Interviewer: The target is a PepSY domain-containing protein from Bradyrhizobium.

Target sequence: MRVTAVAMLISTAASAATVAREDDRERRDAVRRAVEAGDVLPLSQILPRLRGRVAGDVTGIDVERQRGRWRYEFRVIGRDGRVREVYVDARSGEIERIEEK

Starting nanobody: QVQLQESGGGLVQAGGSLRLSCAASGRIDSDYAMGWFRQAPGKEREFVAAVRLSGGTTYYADSVKGRFTISRDNAKNTVFLQMNSLKPEDTAVYYCAGAKWFDDDGGLAIFDYWGKGTQVTVSS

Folding the sequences together gives this model.
Amino acid sequence: MRVTAVAMLISTAASAATVAREDDRERRDAVRRAVEAGDVLPLSQILPRLRGRVAGDVTGIDVERQRGRWRYEFRVIGRDGRVREVYVDARSGEIERIEEK
Amino acid sequence: QVQLQESGGGLVQAGGSLRLSCAASGRIDSDYAMGWFRQAPGKEREFVAAVRLSGGTTYYADSVKGRFTISRDNAKNTVFLQMNSLKPEDTAVYYCAGAKWFDDDGGLAIFDYWGKGTQVTVSS
């Protein structure tokens, strides 16, 4: 289940946006609790580290939980204009996978 | 482990030029790219330029295009950054970096190996 952290230019139907907003709140609350418990690194710590070592632009952020593990998903536009998903383990802050969209 | 050593920093007047060098020791042949980042006081570190080790394709931040040129010495693990038409805004510590993660020919590299940095100061 994913949480979209940065969605600056979304204009969609009100009912669909309302449902997505409620799911986002629940996921964000769960991530906040995990950060407070020391189980994951906060996005405010991981994002600047990623931006400071990538030749590209971070344009989107999502978070998901699978099998008890939290993972950040960063959408990055490379200098060639291609979009990649960079998956970061939220507990360690280490890159797990890079995937072309 | 890879060790990166920068040289060539210094003080220069606006409009001047400097050439930075970065020598890599150890194994980086599994890396996708080498490049340069810079960090000005109070700011986040930002990408400047990179060169892909396979094929030699180069990439630049918009703020330095046309003024900076990255190149490498194929016979050595050395990259260079020629900085022309320098501006006070280019003042920063410049870090050489090596990519540990890469995805393809598309110009995305994620840098994990870092030099200690070399100071570049451009006076007005």
């Amino acid at each position: 289940m994913r949480v979209t952290a940065v969605a600056m230019l979304i204009s969609t139907a009100a009912s669909a946006a309302t449902v997505a907003r409620e799911d986002d709140r629940e996921r964000r609350d769960a991530v906040r609790r995990a950060v407070e418990a020391g189980d994951v690194l906060p996005l405010s710590q991981i994002l600047p580290r990623l931006r400071g070592r990538v030749a590209g632009d971070v344009t989107g952020i999502d978070v998901e939980r699978q099998r008890g593990r939290w993972r950040y998903e960063f959408r990055v536009i490379g200098r060639d204009g291609r979009v990649r998903e960079v998956y970061v383990d939220a507990r360690s802050g280490e890159i797990e996978r890079i995937e072309e969209k | 482990q890879v060790q990166l050593q920068e040289s060539g920093g210094g003080l220069v007047q606006a409009g001047g030029s400097l050439r930075l060098s970065c020598a890599a020791s150890g194994r980086i042949d599994s890396d996708y790219a080498m490049g340069w980042f810079r960090q000005a006081p109070g700011k986040e570190r930002e990408f400047v330029a990179a060169v892909r080790l396979s094929g030699g394709t180069t990439y630049y931040a918009d703020s330095v295009k046309g003024r900076f040129t990255i190149s490498r010495d194929n016979a050595k693990n050395t990259v260079f950054l020629q900085m022309n038409s320098l501006k006070p805004e280019d003042t920063a510590v410049y870090y050489c970096a090596g990519a540990k993660w890469f995805d393809d020919d598309g110009g995305l590299a994620i840098f994990d190996y870092w030099g200690k940095g070399t100071q570049v100061t451009v006076s007005s």

Designer: All structures and binding effects discussed here are computed predictions rather than experimental measurements.

Interviewer: Numbering sequentially along each chain, what does W101F/D112F in the binder's CDR3 loop do?

Designer: It ranks worse, so the starting design remains the parent. There, W101 rests against target I95 and I98, and D112 forms a salt bridge with target R53. The mutant shrinks one ring and removes the charge, but its placement is too uncertain to show which matters.

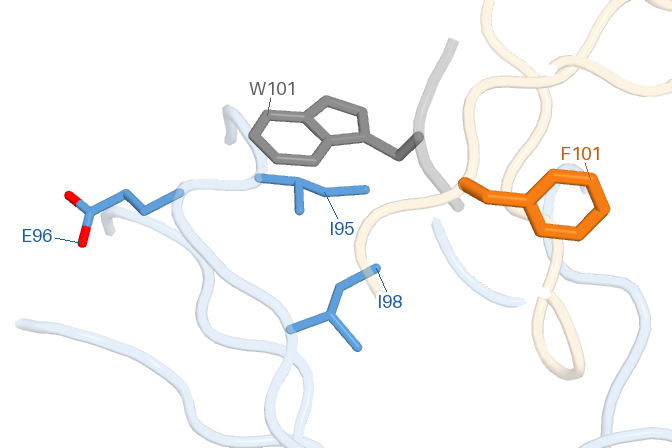
W101F near target I95 and I98, with the old side chain gray, the new one orange and target residues blue. Each close-up shows one of several predicted models, with close polar atoms joined by dashes; the text counts only contacts that most of the models share.

Interviewer: What about L108R/F111L?

Designer: This mutant is predicted to bind worse. Binder L108 lies against target R84, while F111 contacts target R53 and shares a backbone hydrogen bond with it. No reliable pose emerges. Repulsion between the new arginine and target R84 is plausible, though losing the ring at 111 could also contribute.

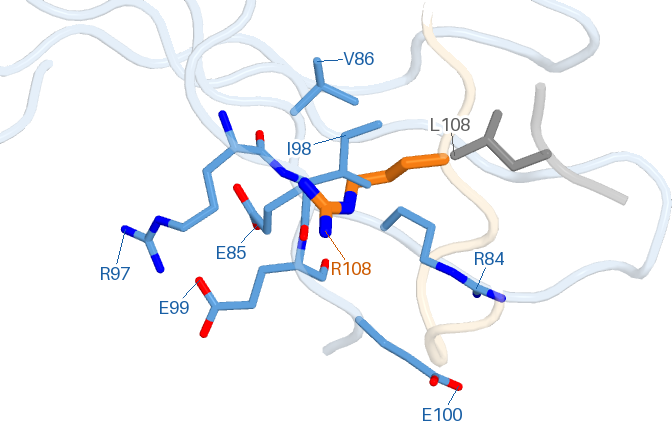
L108R overlaid on the parent's pose, near target R84, V86 and I98.

Interviewer: How does D104V/G107A fare?

Designer: It ranks worse, with no dependable placement. The parent's contacts explain little: D104 has no steady partner, and G107 only grazes target A55, R79 and D80.

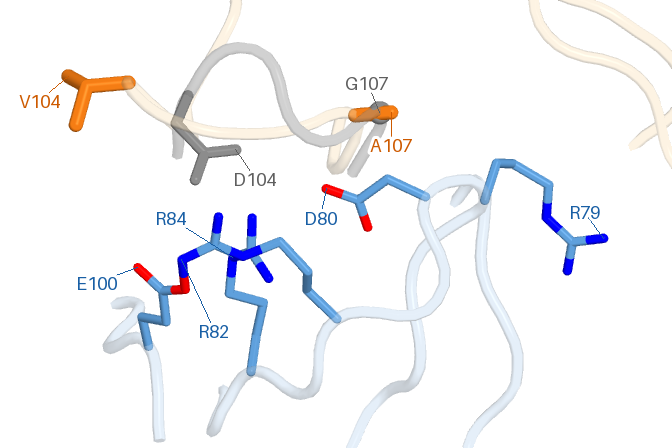
G107A and D104V with target R79, D80, R82 and R84.

Interviewer: And F102E/G106A/L108F?

Designer: That one ranks better and becomes the parent. Where L108 lies against target R84, F108 also reaches target V54, V76 and I98. Binder position 102 has no steady contact before or after, A106 gives up the glycine's faint contacts, and D103 stops packing against target R84. Covering more nonpolar surface may explain the gain, but the three mutations are not separated here.

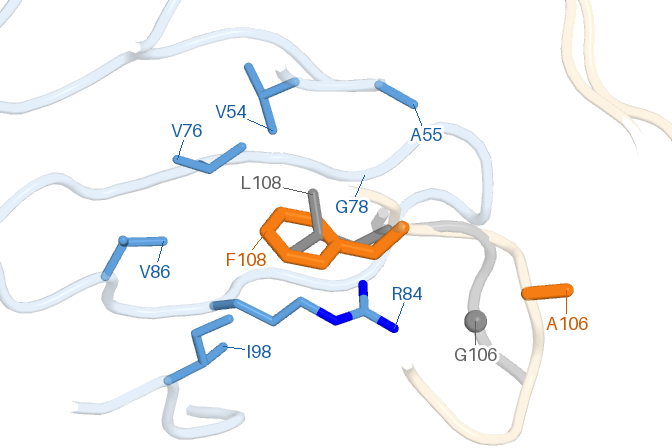
L108F and G106A with target V54, V76, R84 and I98.

Interviewer: What does D103W do to this parent?

Designer: Predicted binding gets worse. D103 still forms a salt bridge with target R84, whereas tryptophan finds no lasting partner. Binder D105 also loses its packing against target R82. An acid seems to suit this arginine-rich edge better than a bulky ring.

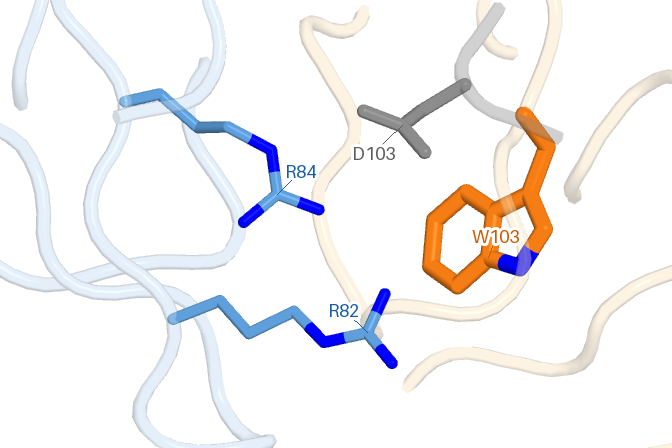
D103W with target R82 and R84.

Interviewer: What happens with I110T?

Designer: It ranks far worse. Binder I110 nestles against target R53, V54, I95 and I98, and the mutant cannot be placed reliably. Threonine keeps the branched shape but is smaller and carries a hydroxyl, probably a poor match for this largely nonpolar patch.

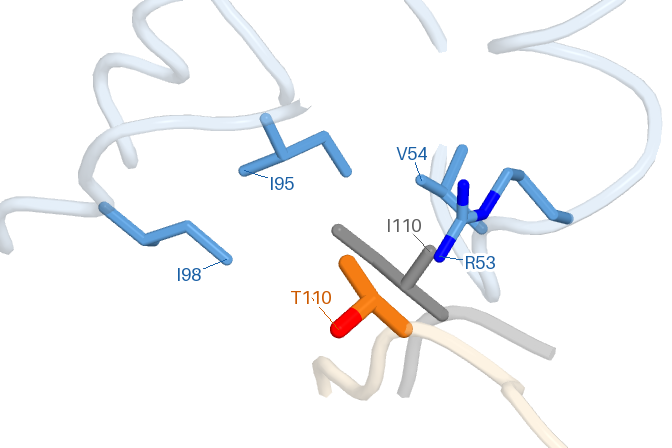
I110T with target R53, V54, I95 and I98.

Interviewer: And D105S/F108T/D112L?

Designer: It is predicted to bind far worse. In the parent, D105 forms salt bridges with target R82 and R84, despite sitting near the target's acidic D80. F108 covers the nonpolar patch, and D112 pairs with target R53. The mutant removes both acids and the ring and has no clear pose, so the loss cannot be assigned to one mutation.

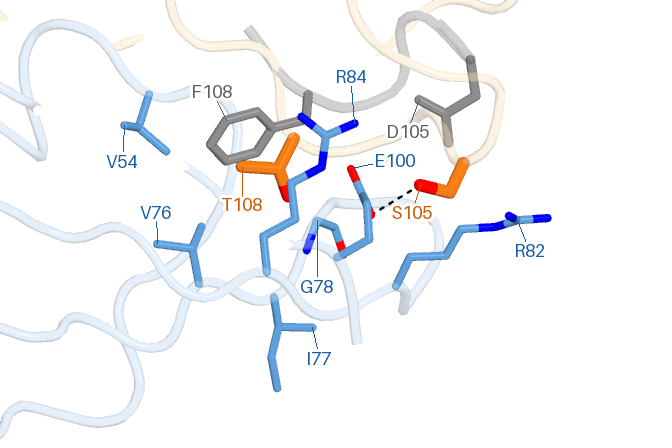
F108T and D105S with target V54, V76, R82 and R84.

Interviewer: How about G107H?

Designer: This ranks far worse. In the current parent, G107 makes a backbone hydrogen bond with the backbone of target R79. The mutant's position is unresolved, but glycine permits tight turns and close approaches that histidine may obstruct.

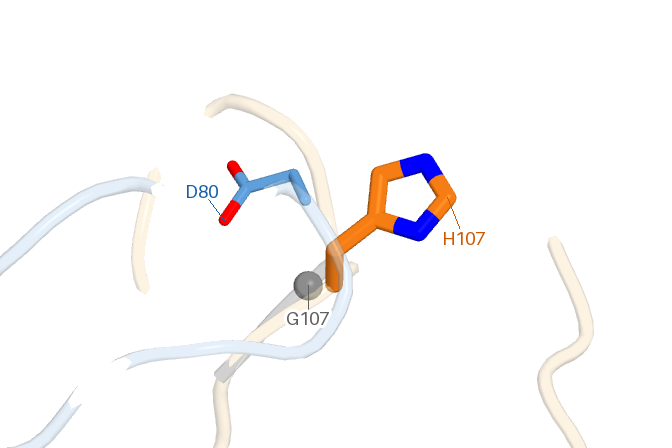
G107H with target D80.

Interviewer: What comes of F111W?

Designer: Binding is predicted to be far worse. Binder F111 holds target R53 through packing and a backbone hydrogen bond, and with tryptophan no convincing arrangement appears. Being aromatic is evidently not enough, and the larger ring may disturb that backbone pairing.

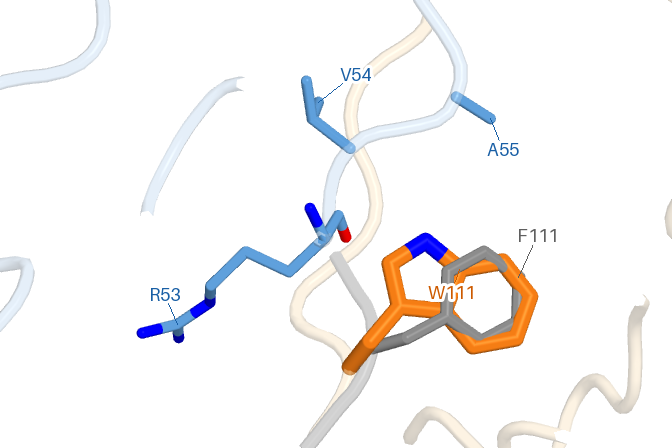
F111W overlaid on the parent's pose, with target R53, V54 and A55.

Interviewer: What about F108E?

Designer: The mutant ranks far worse and has no trustworthy pose. F108 sits against target V54, V76, R84 and I98. Glutamate could in principle pair with the arginine, but burying a charge among the other three probably costs more than it returns.

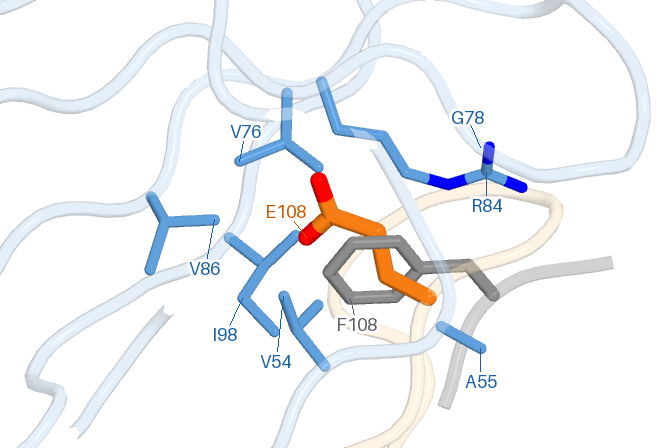
F108E overlaid on the parent's pose, with target V54, V76, R84 and I98.

Interviewer: And F108G?

Designer: It too is predicted to bind far worse. Glycine removes the side chain that covers target V54, V76 and I98. That would presumably leave a gap and loosen the loop, though the modelled complex is too uncertain to show it.

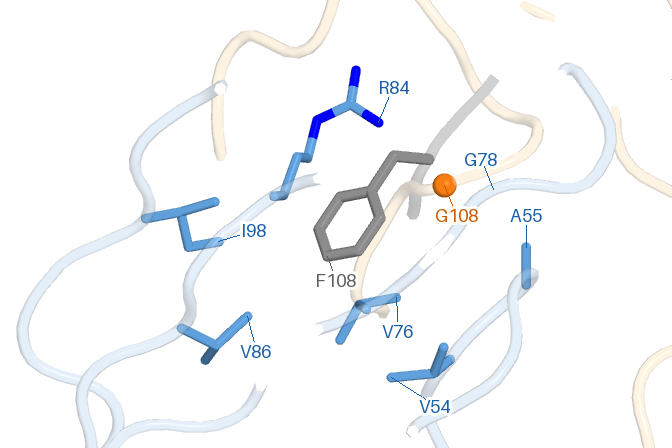
F108G with target V54, V76, R84 and I98.

Interviewer: How does W101E/D105G/F111M compare with the parent?

Designer: It ranks far worse. It puts a charge where W101 meets target I95 and I98, removes the acid that pairs with target R82 and R84, and replaces the ring against target R53. Any of these could contribute, and there is no reliable structure to distinguish them.

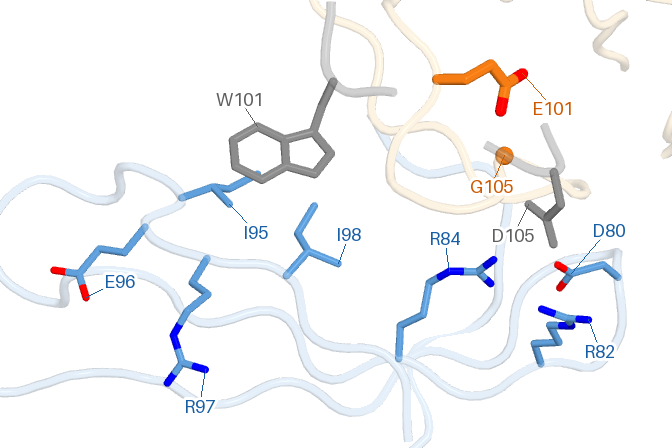
D105G and W101E with target R82, R84, I95 and I98.

Interviewer: What does F108Q do?

Designer: Predicted binding is far worse, and the parent stays. Glutamine yields no settled pose to replace the ring's contacts with target V54, V76, R84 and I98. Since it is neutral, charge alone seems unlikely to explain the glutamate result. The site appears to favor a hydrophobic side chain.

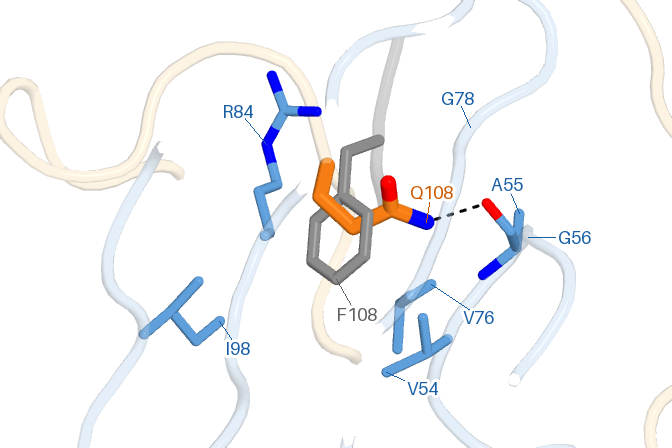
F108Q with target V54, V76, R84 and I98.

Interviewer: And W101M/A109L?

Designer: This mutant is predicted to bind better, and both mutations are carried forward. L109 keeps alanine's backbone hydrogen bond with target A55 and adds packing against target A55, G78, R79 and D80. Binder F111 gains a backbone hydrogen bond to target R53, while M101 loses tryptophan's contacts with target I95 and I98. The leucine's extra reach may outweigh that loss, although neither mutation appears alone.

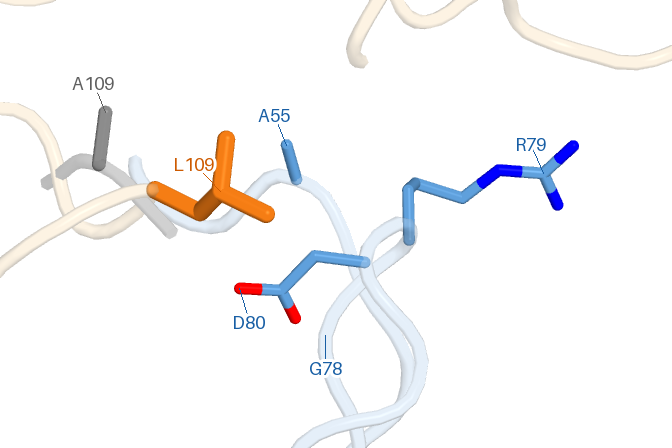
A109L with target A55, G78, R79 and D80.

Interviewer: What happens with F108L?

Designer: It ranks better and becomes the parent. In the W101M/A109L background, F108 only brushes target D80 and R84, whereas leucine settles against target V54, V76, R84 and I98. Binder G107 gains a backbone hydrogen bond to target R84. In exchange, I110 loses its packing with target V54, and F111 loses the recently gained bond to target R53.

This restores the starting residue. The neighboring mutations may have reshaped the loop so that the smaller hydrophobic side chain now fits better.

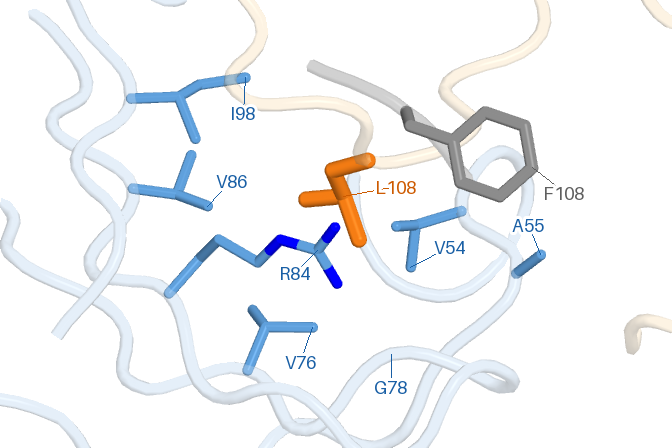
F108L with target V54, V76, R84 and I98.

Interviewer: How about L108W/L109I?

Designer: It is predicted to bind far worse and is not kept. L108 fills the patch around target V54 and V76, and L109 both touches target A55 and bonds to its backbone. Tryptophan may be too large, or isoleucine's branch near the backbone may disturb that bond. Without a credible pose, both remain guesses.

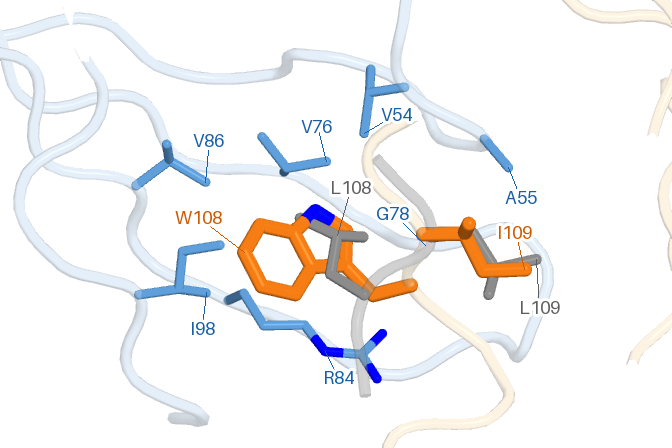
L108W and L109I overlaid on the parent's pose, with target V54, A55, V76 and R84.

Interviewer: And Y59F/L109K/I110T?

Designer: That ranks far worse, with the binder's position left uncertain. Y59, in CDR2, lies against target R79 and D80 and loses its hydroxyl. Lysine brings a positive charge to the contact with target A55, on an arginine-rich surface. I110 normally meets target R53 and I95, and since I110T alone ranks far worse in an earlier parent, it may be enough to explain this result.

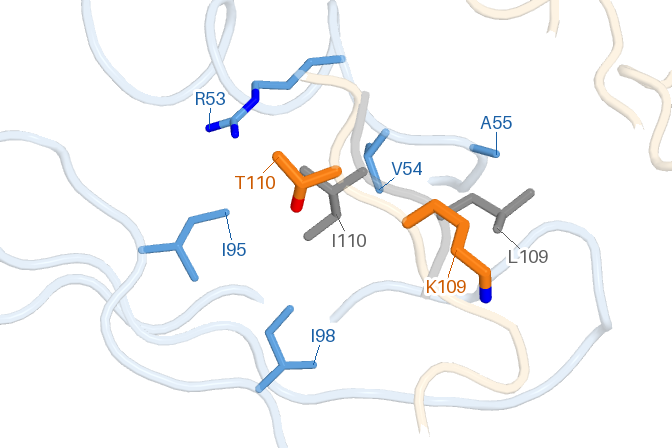
I110T and L109K overlaid on the parent's pose, with target R53, A55 and I95.

Interviewer: Which design is best overall?

Designer: The one carrying W101M/F102E/G106A/A109L, with leucine back at 108. It ranks far better than the start, and its interface is predicted with confidence.

Final sequence: QVQLQESGGGLVQAGGSLRLSCAASGRIDSDYAMGWFRQAPGKEREFVAAVRLSGGTTYYADSVKGRFTISRDNAKNTVFLQMNSLKPEDTAVYYCAGAKMEDDDAGLLIFDYWGKGTQVTVSS

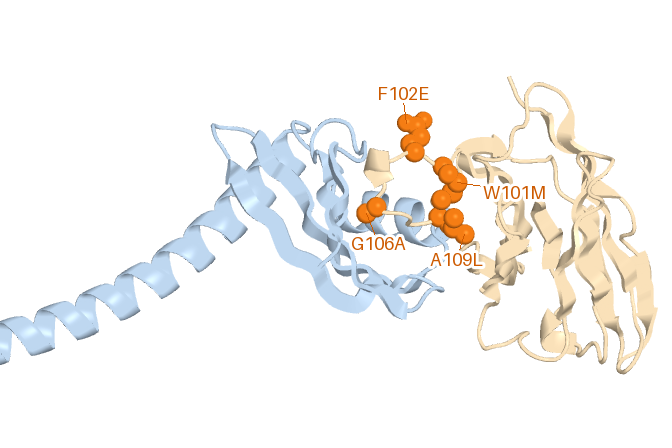
The final complex, with the target pale blue, the binder pale orange and the side chains that differ from the start as orange spheres.

Interviewer: What does this target want from a binder?

Designer: The predictions favor a hydrophobic CDR3 stretch held by backbone hydrogen bonds. Binder 108 needs a nonpolar side chain against target V54, V76, R84 and I98, either leucine or phenylalanine depending on the surrounding loop. Leucine suits 109, where the backbone pairs with target A55. Isoleucine is favored at 110 against target R53 and I95, phenylalanine at 111 against target R53, and glycine at 107, whose backbone joins that of A106 in bonding to target R84.

Around this core, binder acids meet target arginines: E44 with R51, D62 with R79 and D112 with R53. The binder's aromatic F37 and W114 lie against target R53, and its F47 and Y59 against target R79. These roles rest on modelled contacts, since no mutant isolates them.

The predictions argue against polar residues or glycine at 108, threonine at 110, histidine at 107, and tryptophan at 103 or 111. They also favor revisiting a position once its neighbors change, because the best fit can change with them.